The target is thiamine S protein from Methanomicrobiaceae, or possibly one domain of it.

Target sequence: MRIKIKFYARFQEYFGSEIIKEIDNNSTDTLKSIAKSVTEDNPEGQAFIFDDAGNFYDYVILMKNGERIYSDDADEISAEDGDEIRIFPPVSGG

Starting binder, a helical miniprotein of 66 residues: SITISVEEALRIMRAVYKENPGLSADEALAEAVRRGLIDKEAVESMTADQLEKLYNGFDDWVKANQ

Predicted structure:
Amino acid sequence: MRIKIKFYARFQEYFGSEIIKEIDNNSTDTLKSIAKSVTEDNPEGQAFIFDDAGNFYDYVILMKNGERIYSDDADEISAEDGDEIRIFPPVSGG
Amino acid sequence: SITISVEEALRIMRAVYKENPGLSADEALAEAVRRGLIDKEAVESMTADQLEKLYNGFDDWVKANQ
Repeated sequence: MRIKIKFYARFQEYFGSEIIKEIDNNSTDTLKSIAKSVTEDNPEGQAFIFDDAGNFYDYVILMKNGERIYSDDADEISAEDGDEIRIFPPVSGG
Repeated sequence: SITISVEEALRIMRAVYKENPGLSADEALAEAVRRGLIDKEAVESMTADQLEKLYNGFDDWVKANQ
């Protein structure tokens, strides 16, 4: 299966605008595990997305095919072929 | 419900950038929200397409004004 991950604003400086991830069709990878996989080569950038427990910060805006996905749900939602995941920085600087 | 158009948000973000050149799109938006120029609720109501248009539109504007 093929997943598109898009980054915006300062996240583009760390990861570029788009990454295409190909995974086995039998994969049970979650949105969280995929986002970790595509960001792991840049730990400085990854630290802006995930907390010390490995969860998305609540203020990071995660969208799957235009639907907002919250941190609690990101570990339970499996990726599907053709999914578009968009990762935006926080609205307010926390 | 509080909303803002992408065009109005861009106008405000550009004004913030002109006062402090070098801000990224997210920093300009965050500063606009901190100053009360853009309501946080209005940004939180934006769709993924609107947020993409906002951030990419700001970045394109910055590149064009180099």

The site on the target spans a strand surface (K6, Y8, I61, M63, R86, F88), a nearby loop and helix (A9, R10, Q12, E13), and the tail from P89 to G94. Every structure and every change in binding here is computed, not measured. Swaps are always in the binder, and each design is made from the running best and compared with it.

## Design 1: V33L and E52L

Problem: After V33L and E52L, how well does this binder bind?

Solution: Probably far less well than before. Binder V33, in helix 2, only grazes target V91. But E52, in helix 4, forms salt bridges with target K6 and R86, and both touches and hydrogen-bonds to Y8. Leucine offers neither charge nor hydrogen bonding, and the variant yields no reliable pose. Losing glutamate is the likelier cause, though the swaps come together.

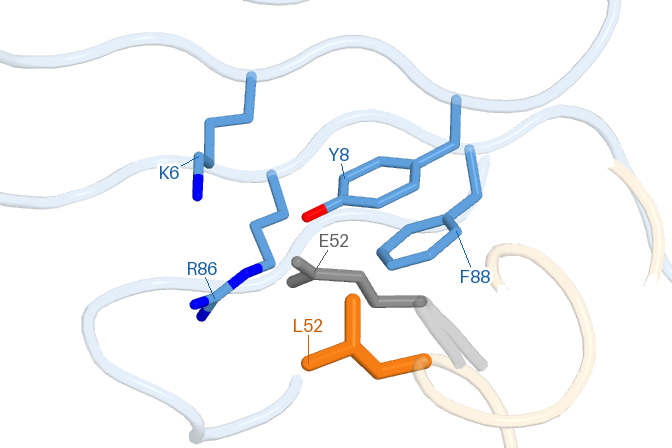
E52L beside target K6, Y8, R86 and F88, with the old side chain gray, the new one orange and target residues blue. In every panel, a dashed line is a polar contact in that particular model; some don't hold up in repeat predictions, and the text doesn't count them.

## Design 2: S24M and E27D

Problem: Is the S24M, E27D variant a predicted gain, loss or neutral change for binding?

Solution: A gain. Both original residues merely brush target R10. In the binder's loop, the longer M24 lies against target R10 and E13, while D27 in helix 2 makes a salt bridge with R10. The shorter acid seems to place its charge better, although either swap could be responsible. Both carry forward.

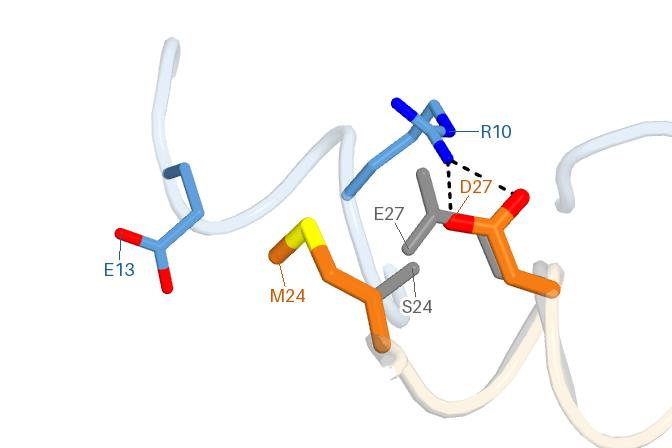
S24M and E27D beside target R10 and E13.

## Design 3: I2P and V43I

Problem: How would you characterise the modelled effect of I2P and V43I?

Solution: Favourable: predicted binding improves. Binder position 2, in the opening loop, has no lasting target contact either way. Position 43, in helix 3, meets target V91 before and after. Isoleucine may fit that nonpolar neighbour more snugly, but the contacts do not settle the cause. Both swaps join the running best.

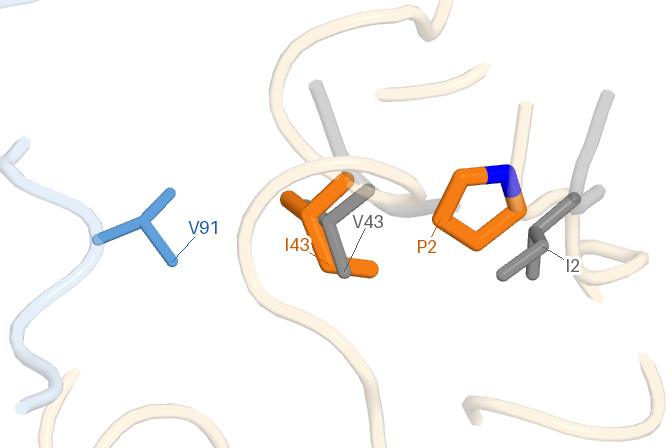
V43I and I2P, with target V91.

## Design 4: D27E and I43V

Problem: How does predicted affinity change with D27E and I43V?

Solution: It falls. Both swaps restore starting residues. Binder E27 only skims target R10, giving up the salt bridge of D27, while V43 still meets target V91. The lost bridge is a plausible cause, but the smaller valine may contribute. D27 and I43 stay.

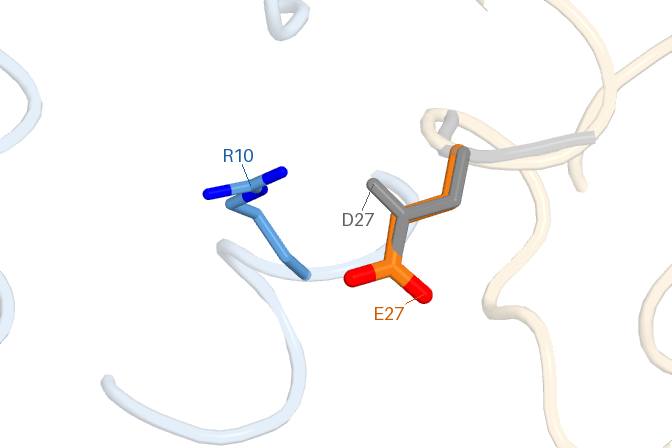
D27E beside target R10.

## Design 5: A30F and E52Y

Problem: Suppose we introduce A30F and E52Y: what is expected to happen to binding?

Solution: Predicted binding decreases sharply. Binder A30, in helix 2, sits against target S92, where phenylalanine may be too bulky. Tyrosine at 52 cannot replace glutamate's salt bridges to target K6 and R86. No dependable pose emerges, and either swap could be the reason.

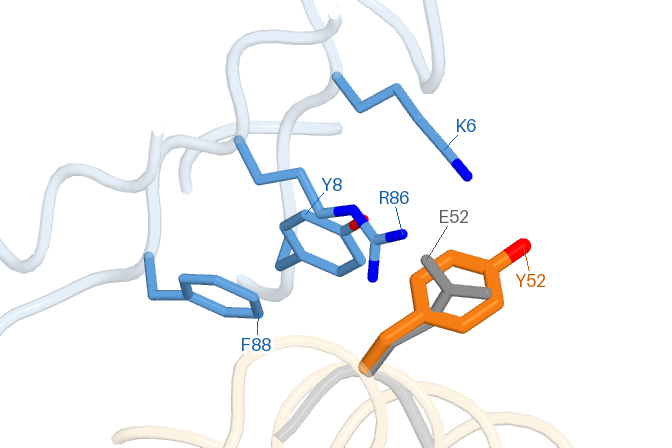
E52Y overlaid on the running best's pose, with target K6, Y8, R86 and F88.

## Design 6: Y55I

Problem: How would you summarise the predicted binding consequence of Y55I?

Solution: Greatly reduced binding. Binder Y55, in helix 4, rests against target Y8, A9, F88 and P89, whereas isoleucine reaches only A9. New contacts from binder L29 to target V91 and binder A48 to target G66 do not compensate. This patch of rings appears to need a broad aromatic partner.

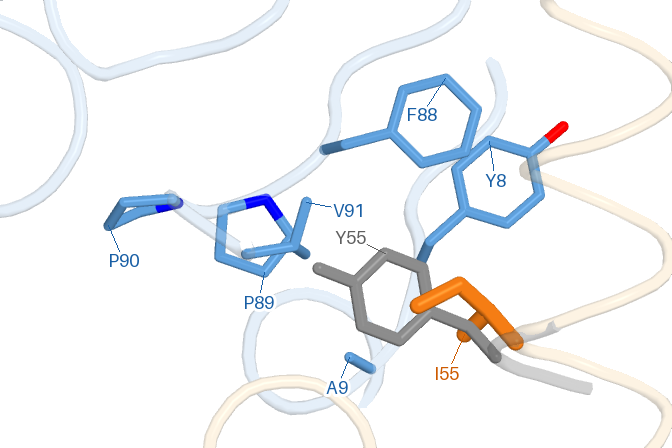
Y55I among target Y8, A9, F88, P89, P90 and V91.

## Design 7: L29E

Problem: With L29E in place, how well should the binder bind?

Solution: Probably much less well. Binder L29, in helix 2, hardly reaches target V91. Glutamate makes fuller contact, but puts a charge against a nonpolar side chain, which is likely costly. Binder E52 also loses its salt bridge with target R86.

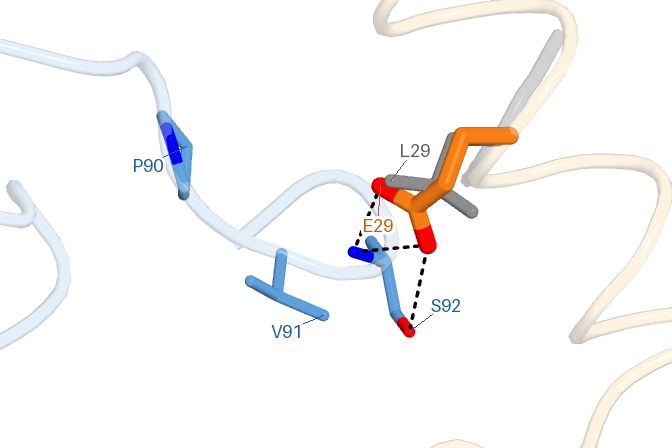
L29E beside target P90, V91 and S92.

## Design 8: E44L

Problem: Would you label E44L a gain, a loss or neutral for predicted binding?

Solution: A gain. Binder E44, in helix 3, has no persistent target contact, while leucine settles against target V91, a natural hydrophobic partner. Binder V33 and R34 also pick up contact with target G93, suggesting a better-seated tail. L44 joins the running best.

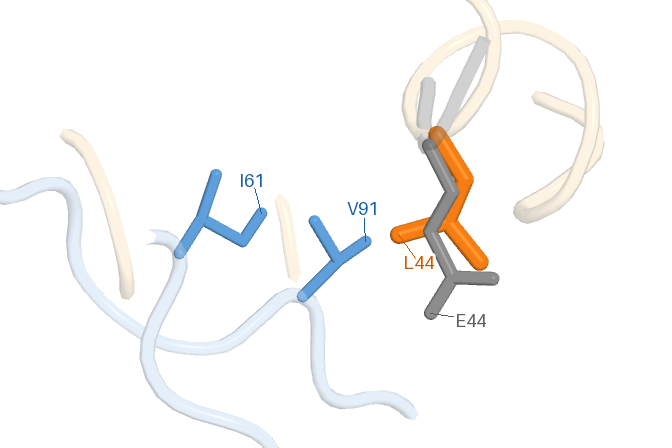
E44L beside target I61 and V91.

## Design 9: V33G and E52W

Problem: What is the computed effect of V33G and E52W on binding?

Solution: Strongly unfavourable. Glycine removes the binder side chain that touches target G93 and may loosen helix 2. Tryptophan puts a large, uncharged ring where glutamate pairs with target K6 and R86. The complex cannot be modelled with confidence, so the two effects remain entangled.

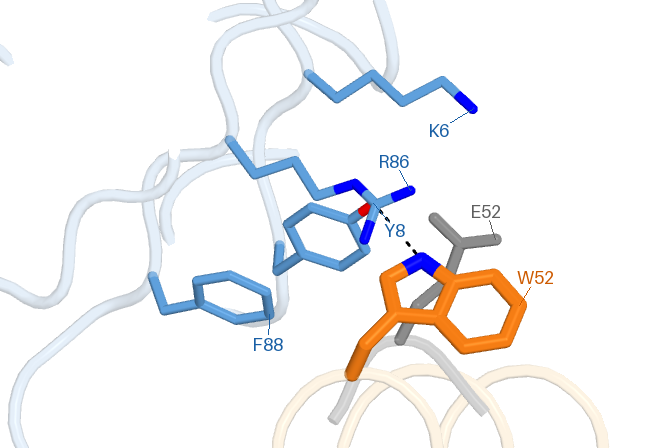
E52W beside target K6, Y8, R86 and F88.

## Design 10: A25L and L29W

Problem: What change in predicted affinity follows A25L and L29W?

Solution: It falls steeply. Binder position 25, in helix 2, grazes target A9 either way. W29 presses on target V91, which leucine only brushes, and binder Y55 gains a hydrogen bond to the target P89 backbone. However, binder M24 loses target E13, and binder D26 loses target A9 and its hydrogen bond to the R10 backbone. The added bulk may push helix 2 out of place.

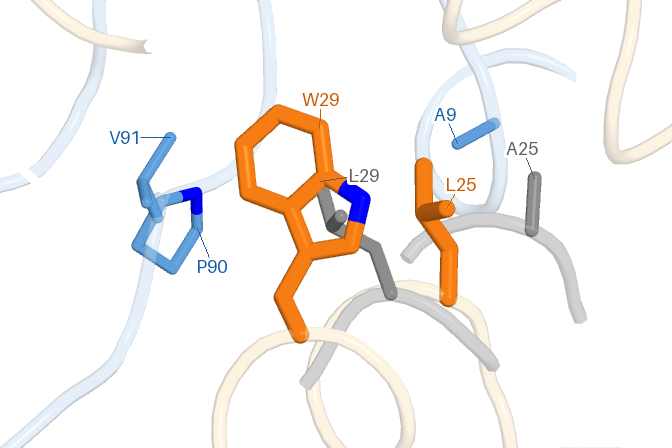
L29W and A25L beside target A9, P90 and V91.

## Design 11: R34V

Problem: If we introduce R34V, what happens to predicted binding?

Solution: It stays about where it is. Binder R34, in helix 2, lies along target G93 and G94, while valine keeps only G93. Binder D26 also loses its hydrogen bond to the target R10 backbone. Neither contact appears essential, and the running best keeps R34.

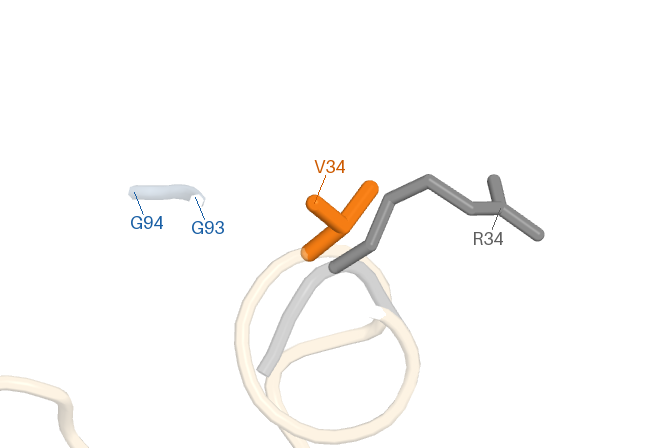
R34V beside target G93 and G94.

## Design 12: L51V

Problem: In brief, what does L51V mean for modelled binding?

Solution: Much weaker binding. Binder position 51, in helix 4, touches target F88 either way, but its surroundings rearrange. Binder A48 trades target F88 for G66, and binder E52 picks up F88. Binder R34 loses target G93, and D26 its backbone hydrogen bond to target R10. Valine, shorter and less suited to helices, probably seats helix 4 differently.

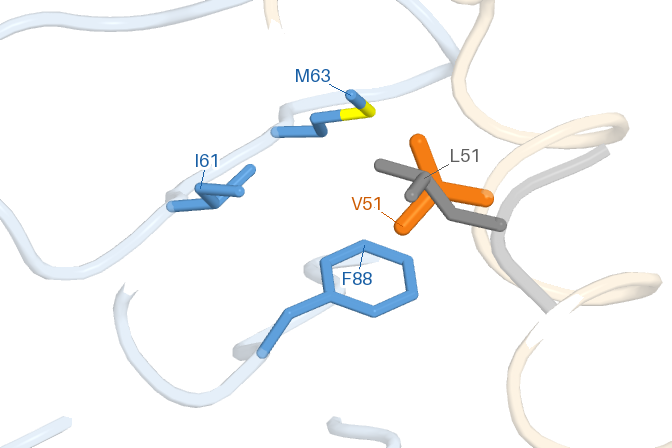
L51V beside target I61, M63 and F88.

## Design 13: M24F and E52Q

Problem: After M24F and E52Q, how well does the binder bind?

Solution: Probably far less well. Binder F24 loses methionine's contacts with target R10 and E13, and Q52 keeps none of glutamate's with K6, Y8 and R86. The pose moves, and binder A30, V33 and R34 lose their contacts with the target's tail. Glutamine resembles glutamate without the charge, suggesting that charge matters, although M24F clouds the comparison.

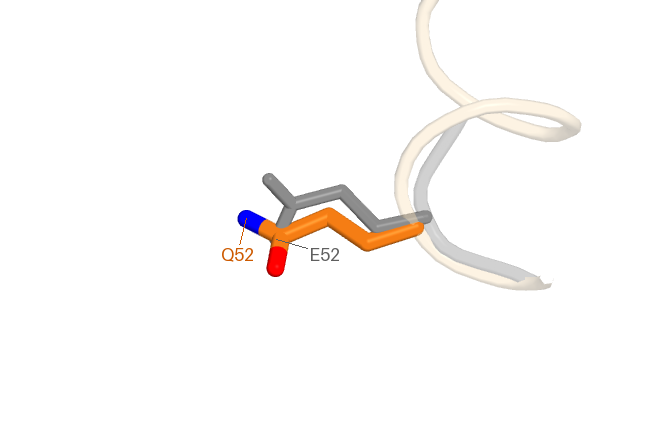
E52Q with the two designs overlaid and no target residues drawn.

## Design 14: A30N

Problem: Is A30N predicted to be a gain, a loss or neutral?

Solution: Roughly neutral. Asparagine retains binder A30's contact with target S92 and adds a hydrogen bond to its backbone. That bond may only repay the cost of taking the amide away from water. A30 stays.

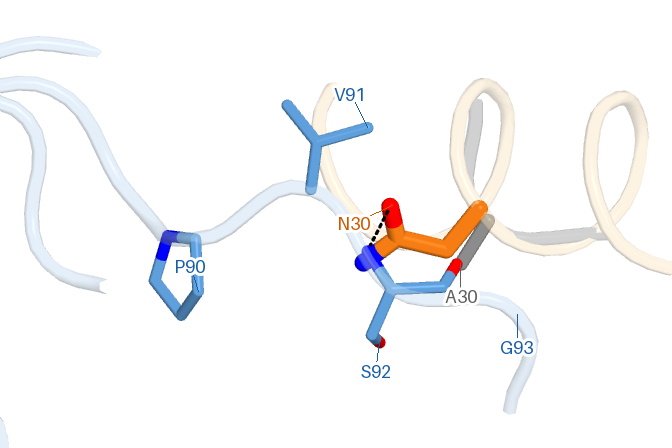
A30N beside target P90, V91, S92 and G93.

## Design 15: L51M

Problem: How would you characterise the predicted effect of L51M?

Solution: Neutral: binding is essentially unaltered. Binder M51 keeps leucine's contact with target F88 and extends to I61 and M63, while binder D26 loses its hydrogen bond to the target R10 backbone. Leucine apparently already supplies the reach that valine lacks, so further contact adds little. L51 stays.

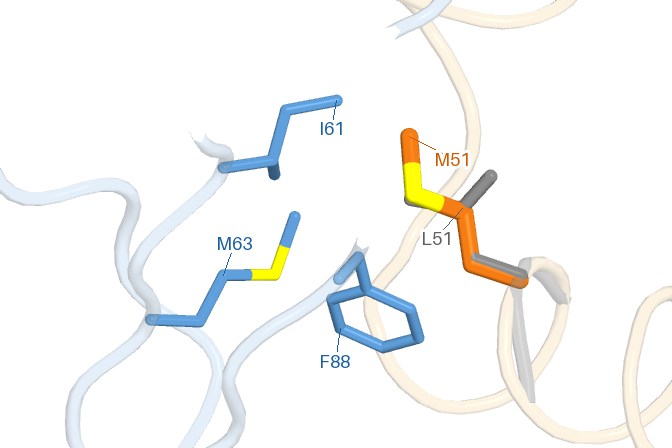
L51M beside target I61, M63 and F88.

## Design 16: L29Y and D59M

Problem: How does predicted affinity respond to L29Y and D59M?

Solution: It drops sharply. Binder Y29 only skims target V91, as leucine does, and position 59, in helix 4, goes from grazing target A9 and Q12 to grazing A9 alone. Binder L44, L51 and Y55 gain contacts with target I61, M63 and P89 respectively, but binder M24 loses target R10 and E13, and D26 loses A9. The resemblance to design 10 suggests that a ring at 29 displaces helix 2, though neither design isolates it.

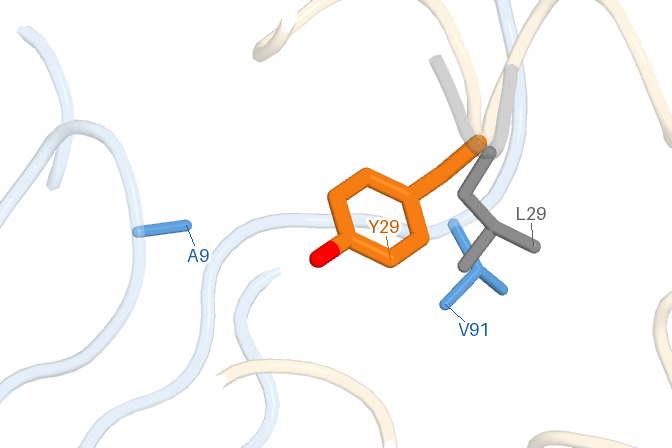
L29Y beside target A9 and V91.

## What the target wants

The overall best is design 8, which carries I2P, S24M, E27D, V43I and E44L. Its interface is modelled with confidence, and it is predicted to bind far better than the start.

Final sequence: SPTISVEEALRIMRAVYKENPGLMADDALAEAVRRGLIDKEAILSMTADQLEKLYNGFDDWVKANQ

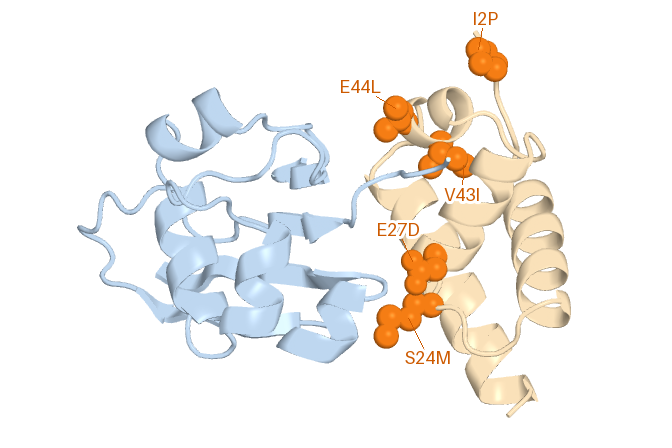
The final complex, with the target pale blue, the binder pale orange and side chains that differ from the start as orange spheres.

On the binder's helix 4, the predictions favor an acid at 52 for target K6 and R86, supported by D49 at R86. They favor an aromatic at 55 against target Y8, F88 and P89, and leucine or methionine at 51 against F88. Around target R10 they favor binder D26 and D27 with flexible M24, and around target V91 the hydrophobic binder pair I43 and L44. Binder position 30 tolerates asparagine, and 34 tolerates valine.

The predictions disfavor shortening 51, removing the ring at 55 and placing an acid at 29. Designs with a ring at 29 or an uncharged residue at 52 also fare much worse in the models, though always alongside another swap.